A minibinder on the β-sheet surface of FabZ

The surface that the binder covers on bacterial 3-hydroxyacyl-[acyl-carrier-protein] dehydratase, FabZ, consists mainly of β-strands, with a few adjoining loops. Small nonpolar side chains lie there among arginines and glutamates. The binder, a 79-residue minibinder, meets this surface with four strands of its own.

Target sequence: MDAARLLELLPHRWPFVLIDRVDELVPGERALGRKCVTATEPWFAGHFPSRPVFPGVLMTEAFAQLACVVAMAANPDARGRDVYLLGVDKMRFRKPVVPGDVVILTVEVLAVKRGIWKFRAAATVDSQRVAEGELLATVADR

Starting binder sequence: RKRERTLQFGDFTSTIRIYKSGDKTFISAEFDFEDEKTGNYNSLELHASLKNASEEEIERVVDEFERKGREAFEKFKAQ

The predicted pose of the binder on its target:
């Protein structure tokens, strides 16, 4: 899924788009995407000036954006709706992510109840786990 | 619809999952080994995407993922 099609499913726009491509998509079930971490990203000016590290909170946001793709792809009338992150559970950052890393992100639906989606999330660099956790999200209606 | 192979490596359970969407088959495996006392940790995630795959092709990939998971477990044990 290329960038133009990705933006049809996501409300997010530059500079707050943290998924570069979606390589695998099973609507309503699972997605695999990627984030190419580059030295020119604006957060590295401050996080940290002497040692660039991709912020864990932005990794969490990247998971949320990929989860949004899964949920929006499952609902053909979802265009233009907002996605709200309701909770983050069991989030762990096991290794620092740095400029030059290609992060492979996966999200998998664990449950959908009353419009609330629960996801398992994981991220790797070079097939090694760098982050994992669970997300709770909803798609705003109307 | 999910299809799975569940694997046991010592006290650790690992799962290889198969997802189908249209003419594509996605195969995903997660192997995660952690010794809570020492903090020793080894992980391996594997992903494959196949188009118009036969059941034989799918089984070969699942078998290869299982083999790589066992290698990661043996490496973890040797630490």
């Amino acid at each position: 899924m290329d960038a133009a099609r990705l933006l049809e499913l996501l409300p997010h726009r530059w500079p707050f788009v943290l998924i570069d491509r979606v390589d695998e998509l099973v609507p309503g079930e699972r997605a695999l995407g990627r984030k190419c971490v580059t030295a020119t990203e604006p957060w590295f000016a401050g996080h940290f000036p002497s040692r660039p590290v991709f912020p864990g909170v932005l990794m969490t946001e990247a998971f949320a954006q990929l989860a949004c793709v899964v949920a929006m792809a499952a609902n053909p009338d979802a265009r233009g709706r907002d996605v709200y992150l309701l909770g983050v559970d069991k989030m762990r950052f096991r290794k620092p992510v740095v400029p030059g890393d290609v992060v492979i992100l996966t999200v998998e639906v664990l449950a959908v109840k009353r419009g609330i989606w629960k996801f398992r999330a994981a991220a790797t660099v070079d097939s090694q786990r760098v982050a994992e956790g669970e997300l709770l999200a909803t798609v705003a209606d109307r | 619809r999910k299809r799975e192979r569940t694997l046991q490596f010592g006290d650790f359970t690992s799962t290889i999952r198969i997802y189908k969407s249209g003419d594509k088959t996605f195969i995903s495996a997660e192997f995660d080994f952690e010794d809570e006392k020492t903090g020793n940790y080894n992980s391996l995630e594997l992903h494959a995407s196949l188009k118009n795959a036969s059941e034989e092709e799918i089984e070969r990939v699942v078998d290869e993922f299982e083999r790589k998971g066992r290698e990661a477990f043996e490496k973890f044990k040797a630490q």

All structures and binding effects described here are computed, and would have to be confirmed by experiment. Every substitution is in the binder, and each mutant is compared with the parent sequence, meaning the best design up to that point.

The first mutant combines Y19W and S21Y on strand 2, where Y19 rests against target V26 and R30, and S21 against target V26. Set against the parent sequence, it is predicted to be a stronger binder. W19 keeps the old contacts and reaches target E108, while Y21 adds target P27. The larger rings probably cover more surface, outweighing a lost hydrogen bond from binder S28 to target R30, although their separate contributions are unknown. Both are carried forward.

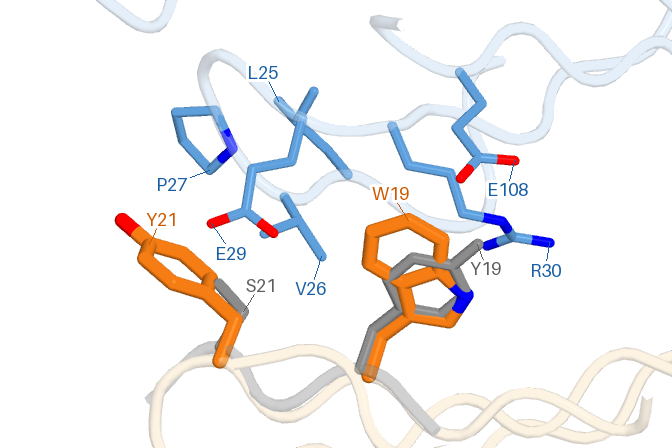
Y19W and S21Y near target V26, P27, R30 and E108, with old side chains in gray, new ones in orange and target residues in blue. These views use one predicted model apiece and draw its polar contacts as dashes; the description keeps to bonds found in a majority of the models.

K2E and F26L alter a strand 1 lysine that forms a salt bridge with target E108 and a strand 3 ring that lies on target E24 and V26. Computationally, this mutant binds far less favorably than the parent sequence. It cannot be placed reliably on the target. Charge repulsion at position 2 and reduced packing at position 26 are both plausible causes, and the pair is discarded.

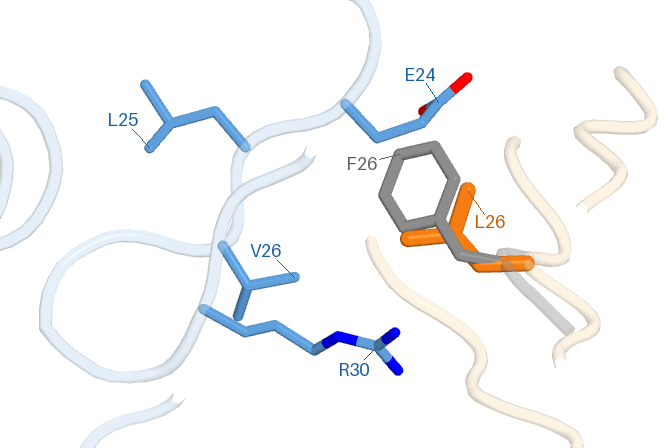
F26L beside target E24, V26 and R30.

R17K replaces a strand 2 arginine that pairs with target E108 but also lies near the positive target R120. The predicted outcome is a more stable complex. Lysine keeps the salt bridge without the close approach to target R120, and binder S28 regains its hydrogen bond to target R30. Relief of repulsion is the likely benefit, and K17 joins the parent sequence.

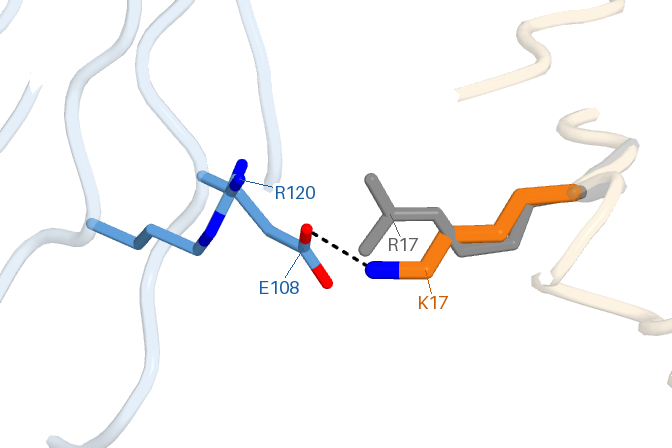
R17K with target E108 and R120.

D32Q removes the charge from a strand 3 aspartate that bridges to target R129. Where it is made, predicted affinity is preserved. Glutamine hydrogen bonds to the same arginine, which suggests that a neutral polar partner suffices here. The parent sequence retains D32.

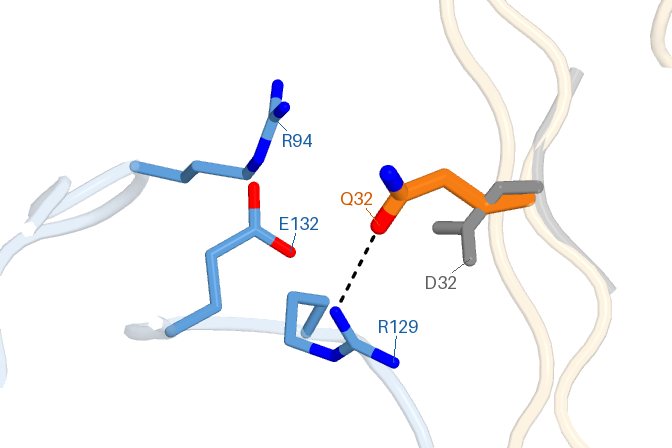
D32Q near target R94, R129 and E132.

K17R restores the arginine opposite target E108, and accompanies S43R on strand 4, where the serine makes hydrogen bonds involving the backbone with target Q128 and R129. In this mutant, the modelled hold on the target is much weaker. No dependable arrangement of the complex emerges. Reversing the earlier gain probably accounts for some of the loss, and an arginine beside target R129 may add crowding and repulsion. Neither substitution is kept.

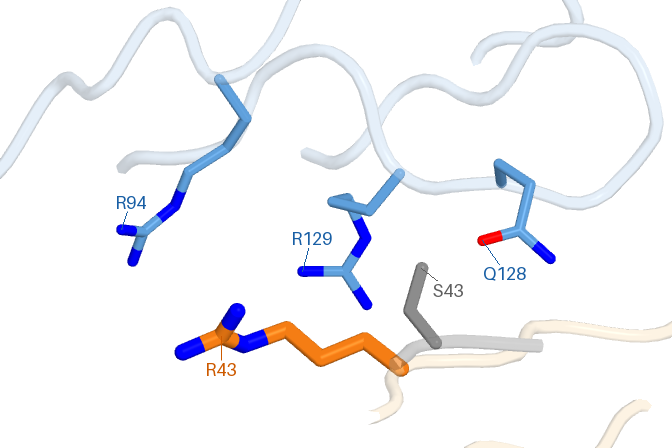
S43R near target R94, Q128 and R129.

F26Q puts a polar amide in place of the ring covering target E24 and V26. Relative to the parent sequence, the mutant is expected to be a weaker binder. Glutamine still touches target E24 and hydrogen bonds to target R30, and binder S49 also meets target E24, but the contact with target V26 is gone. The new interactions apparently cannot replace the ring's nonpolar packing, so F26 stays.

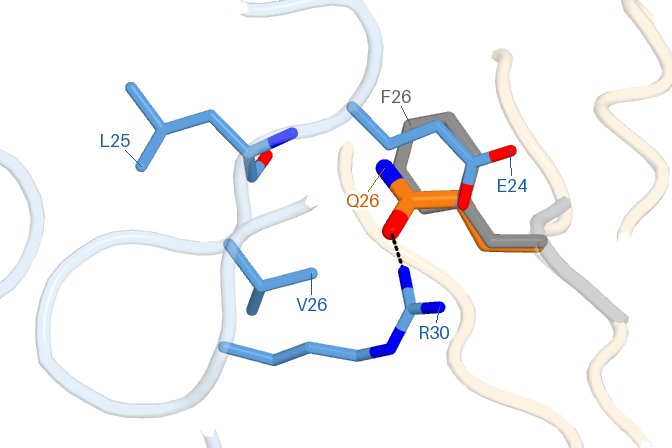
F26Q beside target E24, V26 and R30.

E34N on strand 3 is paired with L44R on strand 4. In the parent sequence, E34 only grazes target R94, and L44 lightly brushes target S127 and Q128. Computationally, the mutant binds less favorably. N34 has no lasting contact, R44 remains peripheral, and binder D32 loses its salt bridge to target R129. The shift toward positive charge near target arginines may be responsible, but neither substitution is tested alone, and both are dropped.

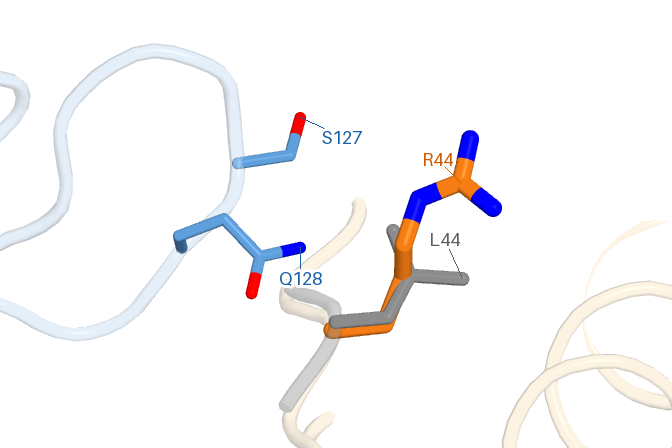
L44R with target S127 and Q128.

F26K exchanges the ring over target E24 and V26 for a flexible, charged chain. The substitution is predicted to destabilize the complex greatly, and the binder's position becomes too uncertain to assign contacts. Although target E24 offers an opposite charge, this result and that of F26Q suggest that the site prefers a nonpolar surface. Nearby target R30 may also repel lysine. F26 is again retained.

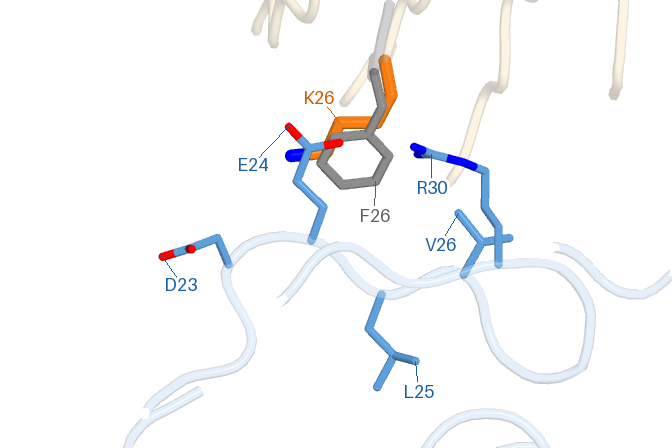
F26K near target D23, E24, V26 and R30.

H47Q changes a strand 4 histidine that hydrogen bonds to target R30 and leans on target L32. With this substitution, computed affinity falls sharply. Glutamine keeps the leucine contact, but neither it nor binder S28 bonds to target R30. The histidine ring may help organize this region, although the lost bonds alone do not readily explain so large an effect. H47 remains.

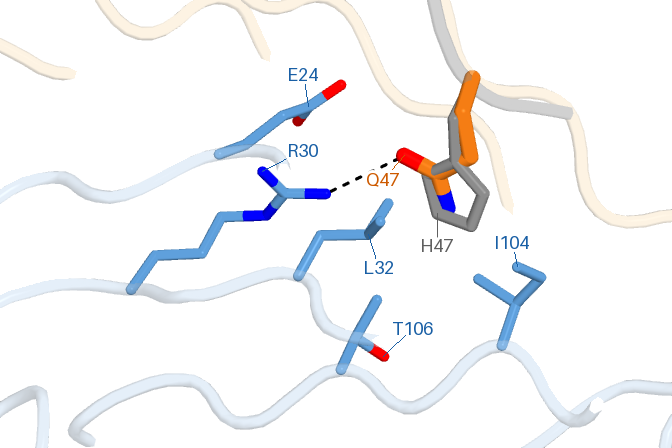
H47Q among target R30, L32, I104 and T106.

E30R and E45I replace glutamates on strands 3 and 4. E30 bridges to target R120 and R129, while E45 pairs with target R129, touches target T124 and makes backbone hydrogen bonds with target S127. The mutant's predicted hold on FabZ is far weaker, and no trustworthy binding geometry is obtained. Removing both acids while adding a positive charge opposite the arginines probably makes this region repulsive. The pair is rejected.

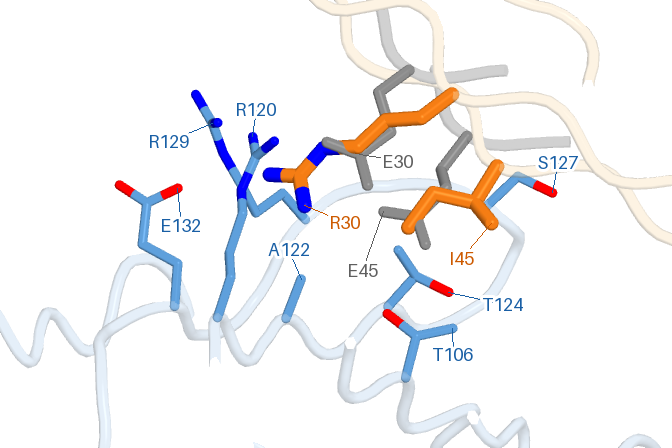
E30R and E45I facing target R120, T124, S127 and R129.

Y41N removes a strand 4 ring that lies against target R94. Compared with the parent sequence, the mutant is predicted to be an equivalent binder. Asparagine makes no persistent contact, and binder D32 switches its salt bridge from target R129 to target R94. Either the tyrosine contributes little or this rearrangement compensates. The parent sequence keeps Y41.

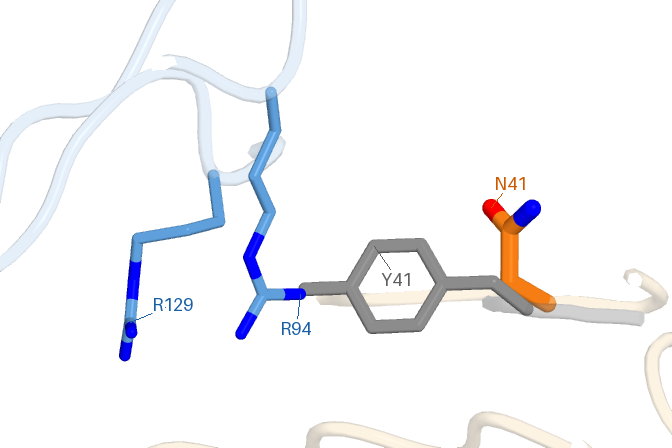
Y41N with target R94 and R129.

S43P replaces the serine that bonds through its backbone to target Q128 and through its side chain to the backbone of target R129. Computationally, the mutant binds unfavorably compared with the parent sequence. Proline preserves the former bond but merely rests against target R129, and binder S28 loses its bond to target R30. As with the mutant containing S43R, the result is consistent with a preference for a small hydrogen bond donor, and S43 is kept.

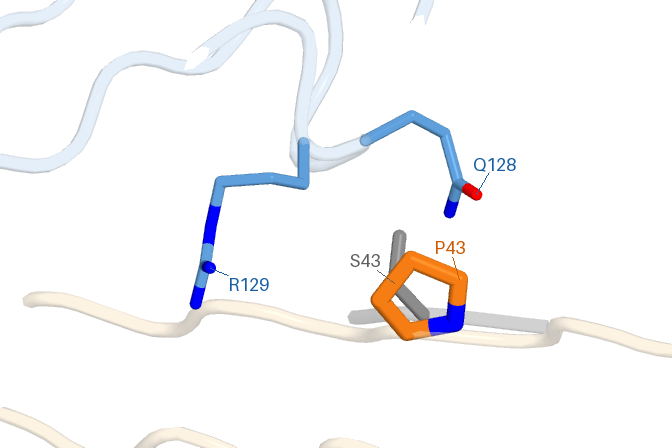
S43P beside target Q128 and R129.

D32K reverses the charge of a partner of target R129, while L46N changes a strand 4 residue with no regular target contact. The predicted outcome is a less stable complex. K32 finds a salt bridge with target E132 but sits close to target R94 and R129. Since neutral glutamine is tolerated here, repulsion is a reasonable explanation, though L46N could also disturb the binder's own packing. Neither is adopted.

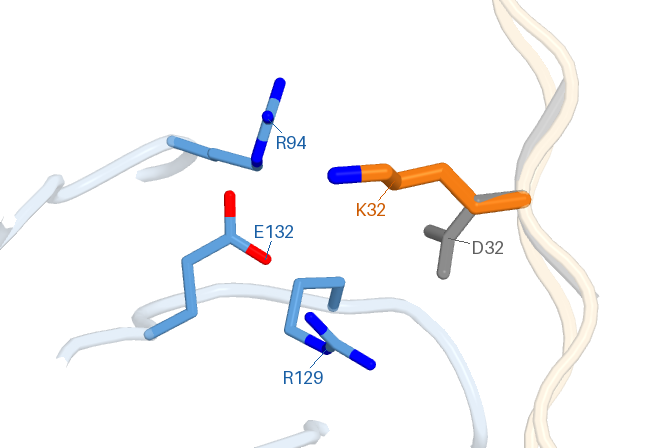
D32K among target R94, R129 and E132.

R1K alters a strand 1 residue that skims target E29, and E30M replaces the glutamate bridging to target R120 and R129. Where both are made, expected affinity holds about level. K1 makes no sustained contact, and M30 lightly touches target T106, A122 and R129. The salt bridges thus seem dispensable in this pairing, perhaps because methionine costs less to remove from water. The parent sequence is unchanged.

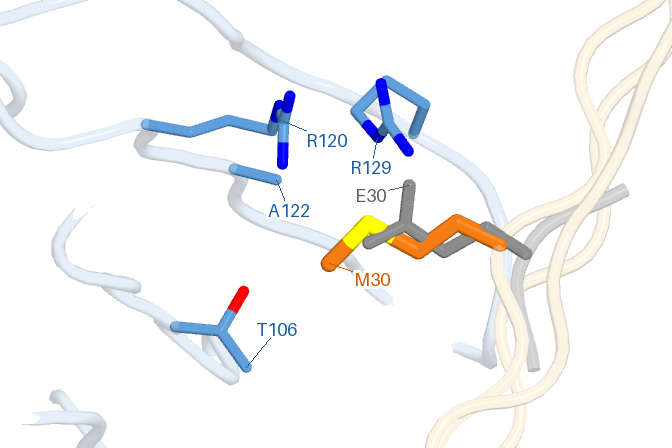
E30M near target T106, R120, A122 and R129.

R1G removes the side chain near target E29, and E45T shortens the residue that contacts target T124, S127 and R129. In this mutant, the modelled hold on the target is stronger. G1 remains marginal, while T45 keeps the packing on target T124 and the backbone bonds to target S127. The salt bridge to target R129 disappears, as does the bond from binder H47 to target R30, so the contacts do not explain the gain. Threonine's preference for β-strands may steady the backbone pairing, but its effect is not separated from that of glycine. Both enter the parent sequence.

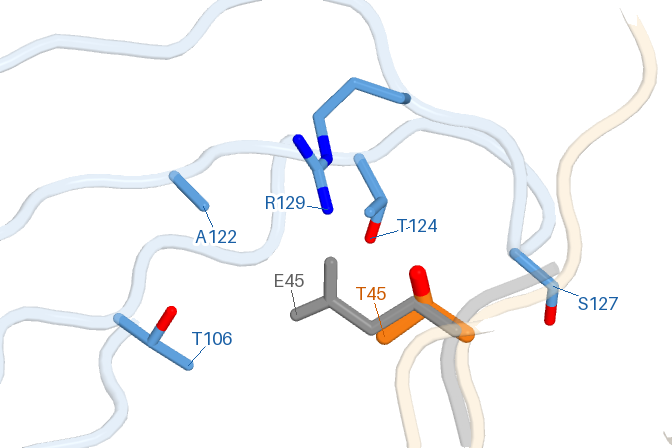
E45T beside target T124, S127 and R129.

E30D shortens by one methylene the acid that spans target R120 and R129. Set against the parent sequence, this mutant is a weaker predicted binder. Aspartate reaches only target R129, binder D32 lies near the like-charged target E132, and binder H47 replaces binder S28 in bonding to target R30. Because the mutant containing E30M tolerates losing the salt bridges, the cost may lie in retaining a charge that is less well paired, or in the accompanying shifts. E30 stays.

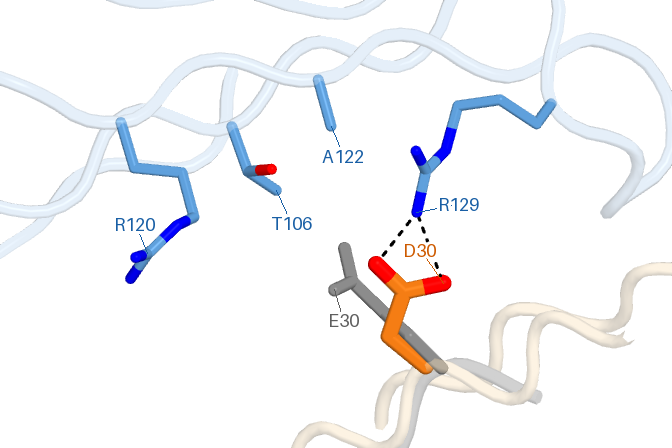
E30D near target T106, R120, A122 and R129.

G22K, in a loop, and N42E, on strand 4, change residues that have no stable contact with FabZ. Computationally, the mutant binds comparably to the parent sequence. Neither new side chain engages the target, which probably explains the indifference, and neither is carried forward.

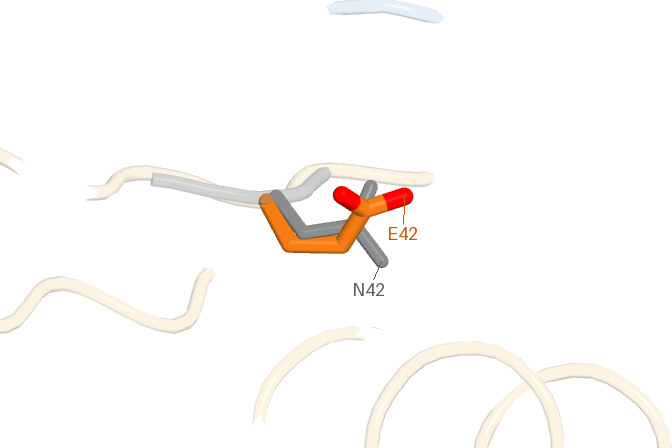
N42E on the binder, with no target residue near enough to be drawn.

The best design overall carries R1G, R17K, Y19W, S21Y and E45T. It is predicted to bind far better than the starting design, and its interface is modelled with confidence.

Final binder sequence: GKRERTLQFGDFTSTIKIWKYGDKTFISAEFDFEDEKTGNYNSLTLHASLKNASEEEIERVVDEFERKGREAFEKFKAQ

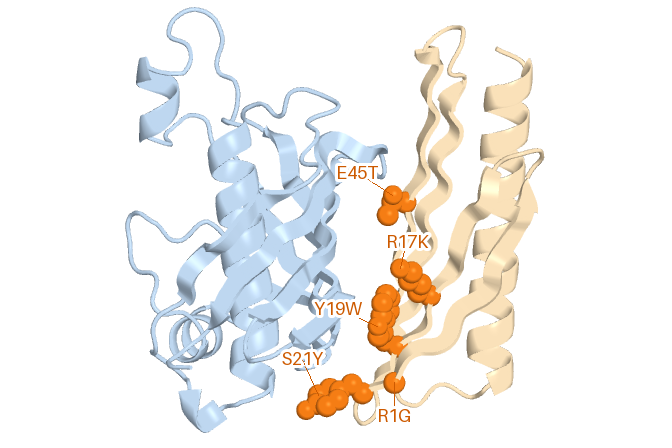
The final complex, with the target in pale blue, the binder in pale orange and side chains that differ from the start as orange spheres.

The predictions favor a binder that covers target V26 and its neighbors with aromatic side chains, supplied by W19 and Y21 together and by F26, where polar or charged replacements fare worse. Lysines at binder positions 2 and 17 pair with target E108, and lysine is preferred to arginine at 17, near target R120. Along binder strand 4, the favored arrangement has histidine at 47 against target L32, serine at 43 bonding to the target backbone, and backbone pairing from position 45 to target S127, with threonine at 45 doing well alongside R1G.

Opposite target R94, R120 and R129, the predictions favor acidic or suitable neutral side chains. Binder position 30 accepts glutamate, or methionine when tested with R1K, more readily than aspartate, while position 32 accepts aspartate or glutamine. Binder positions 22, 41 and 42 tolerate the substitutions tried. Added positive charge near these target arginines is best avoided, since every mutant that introduces it at binder position 30, 32, 43 or 44 is predicted to bind more weakly, although each also carries a second substitution.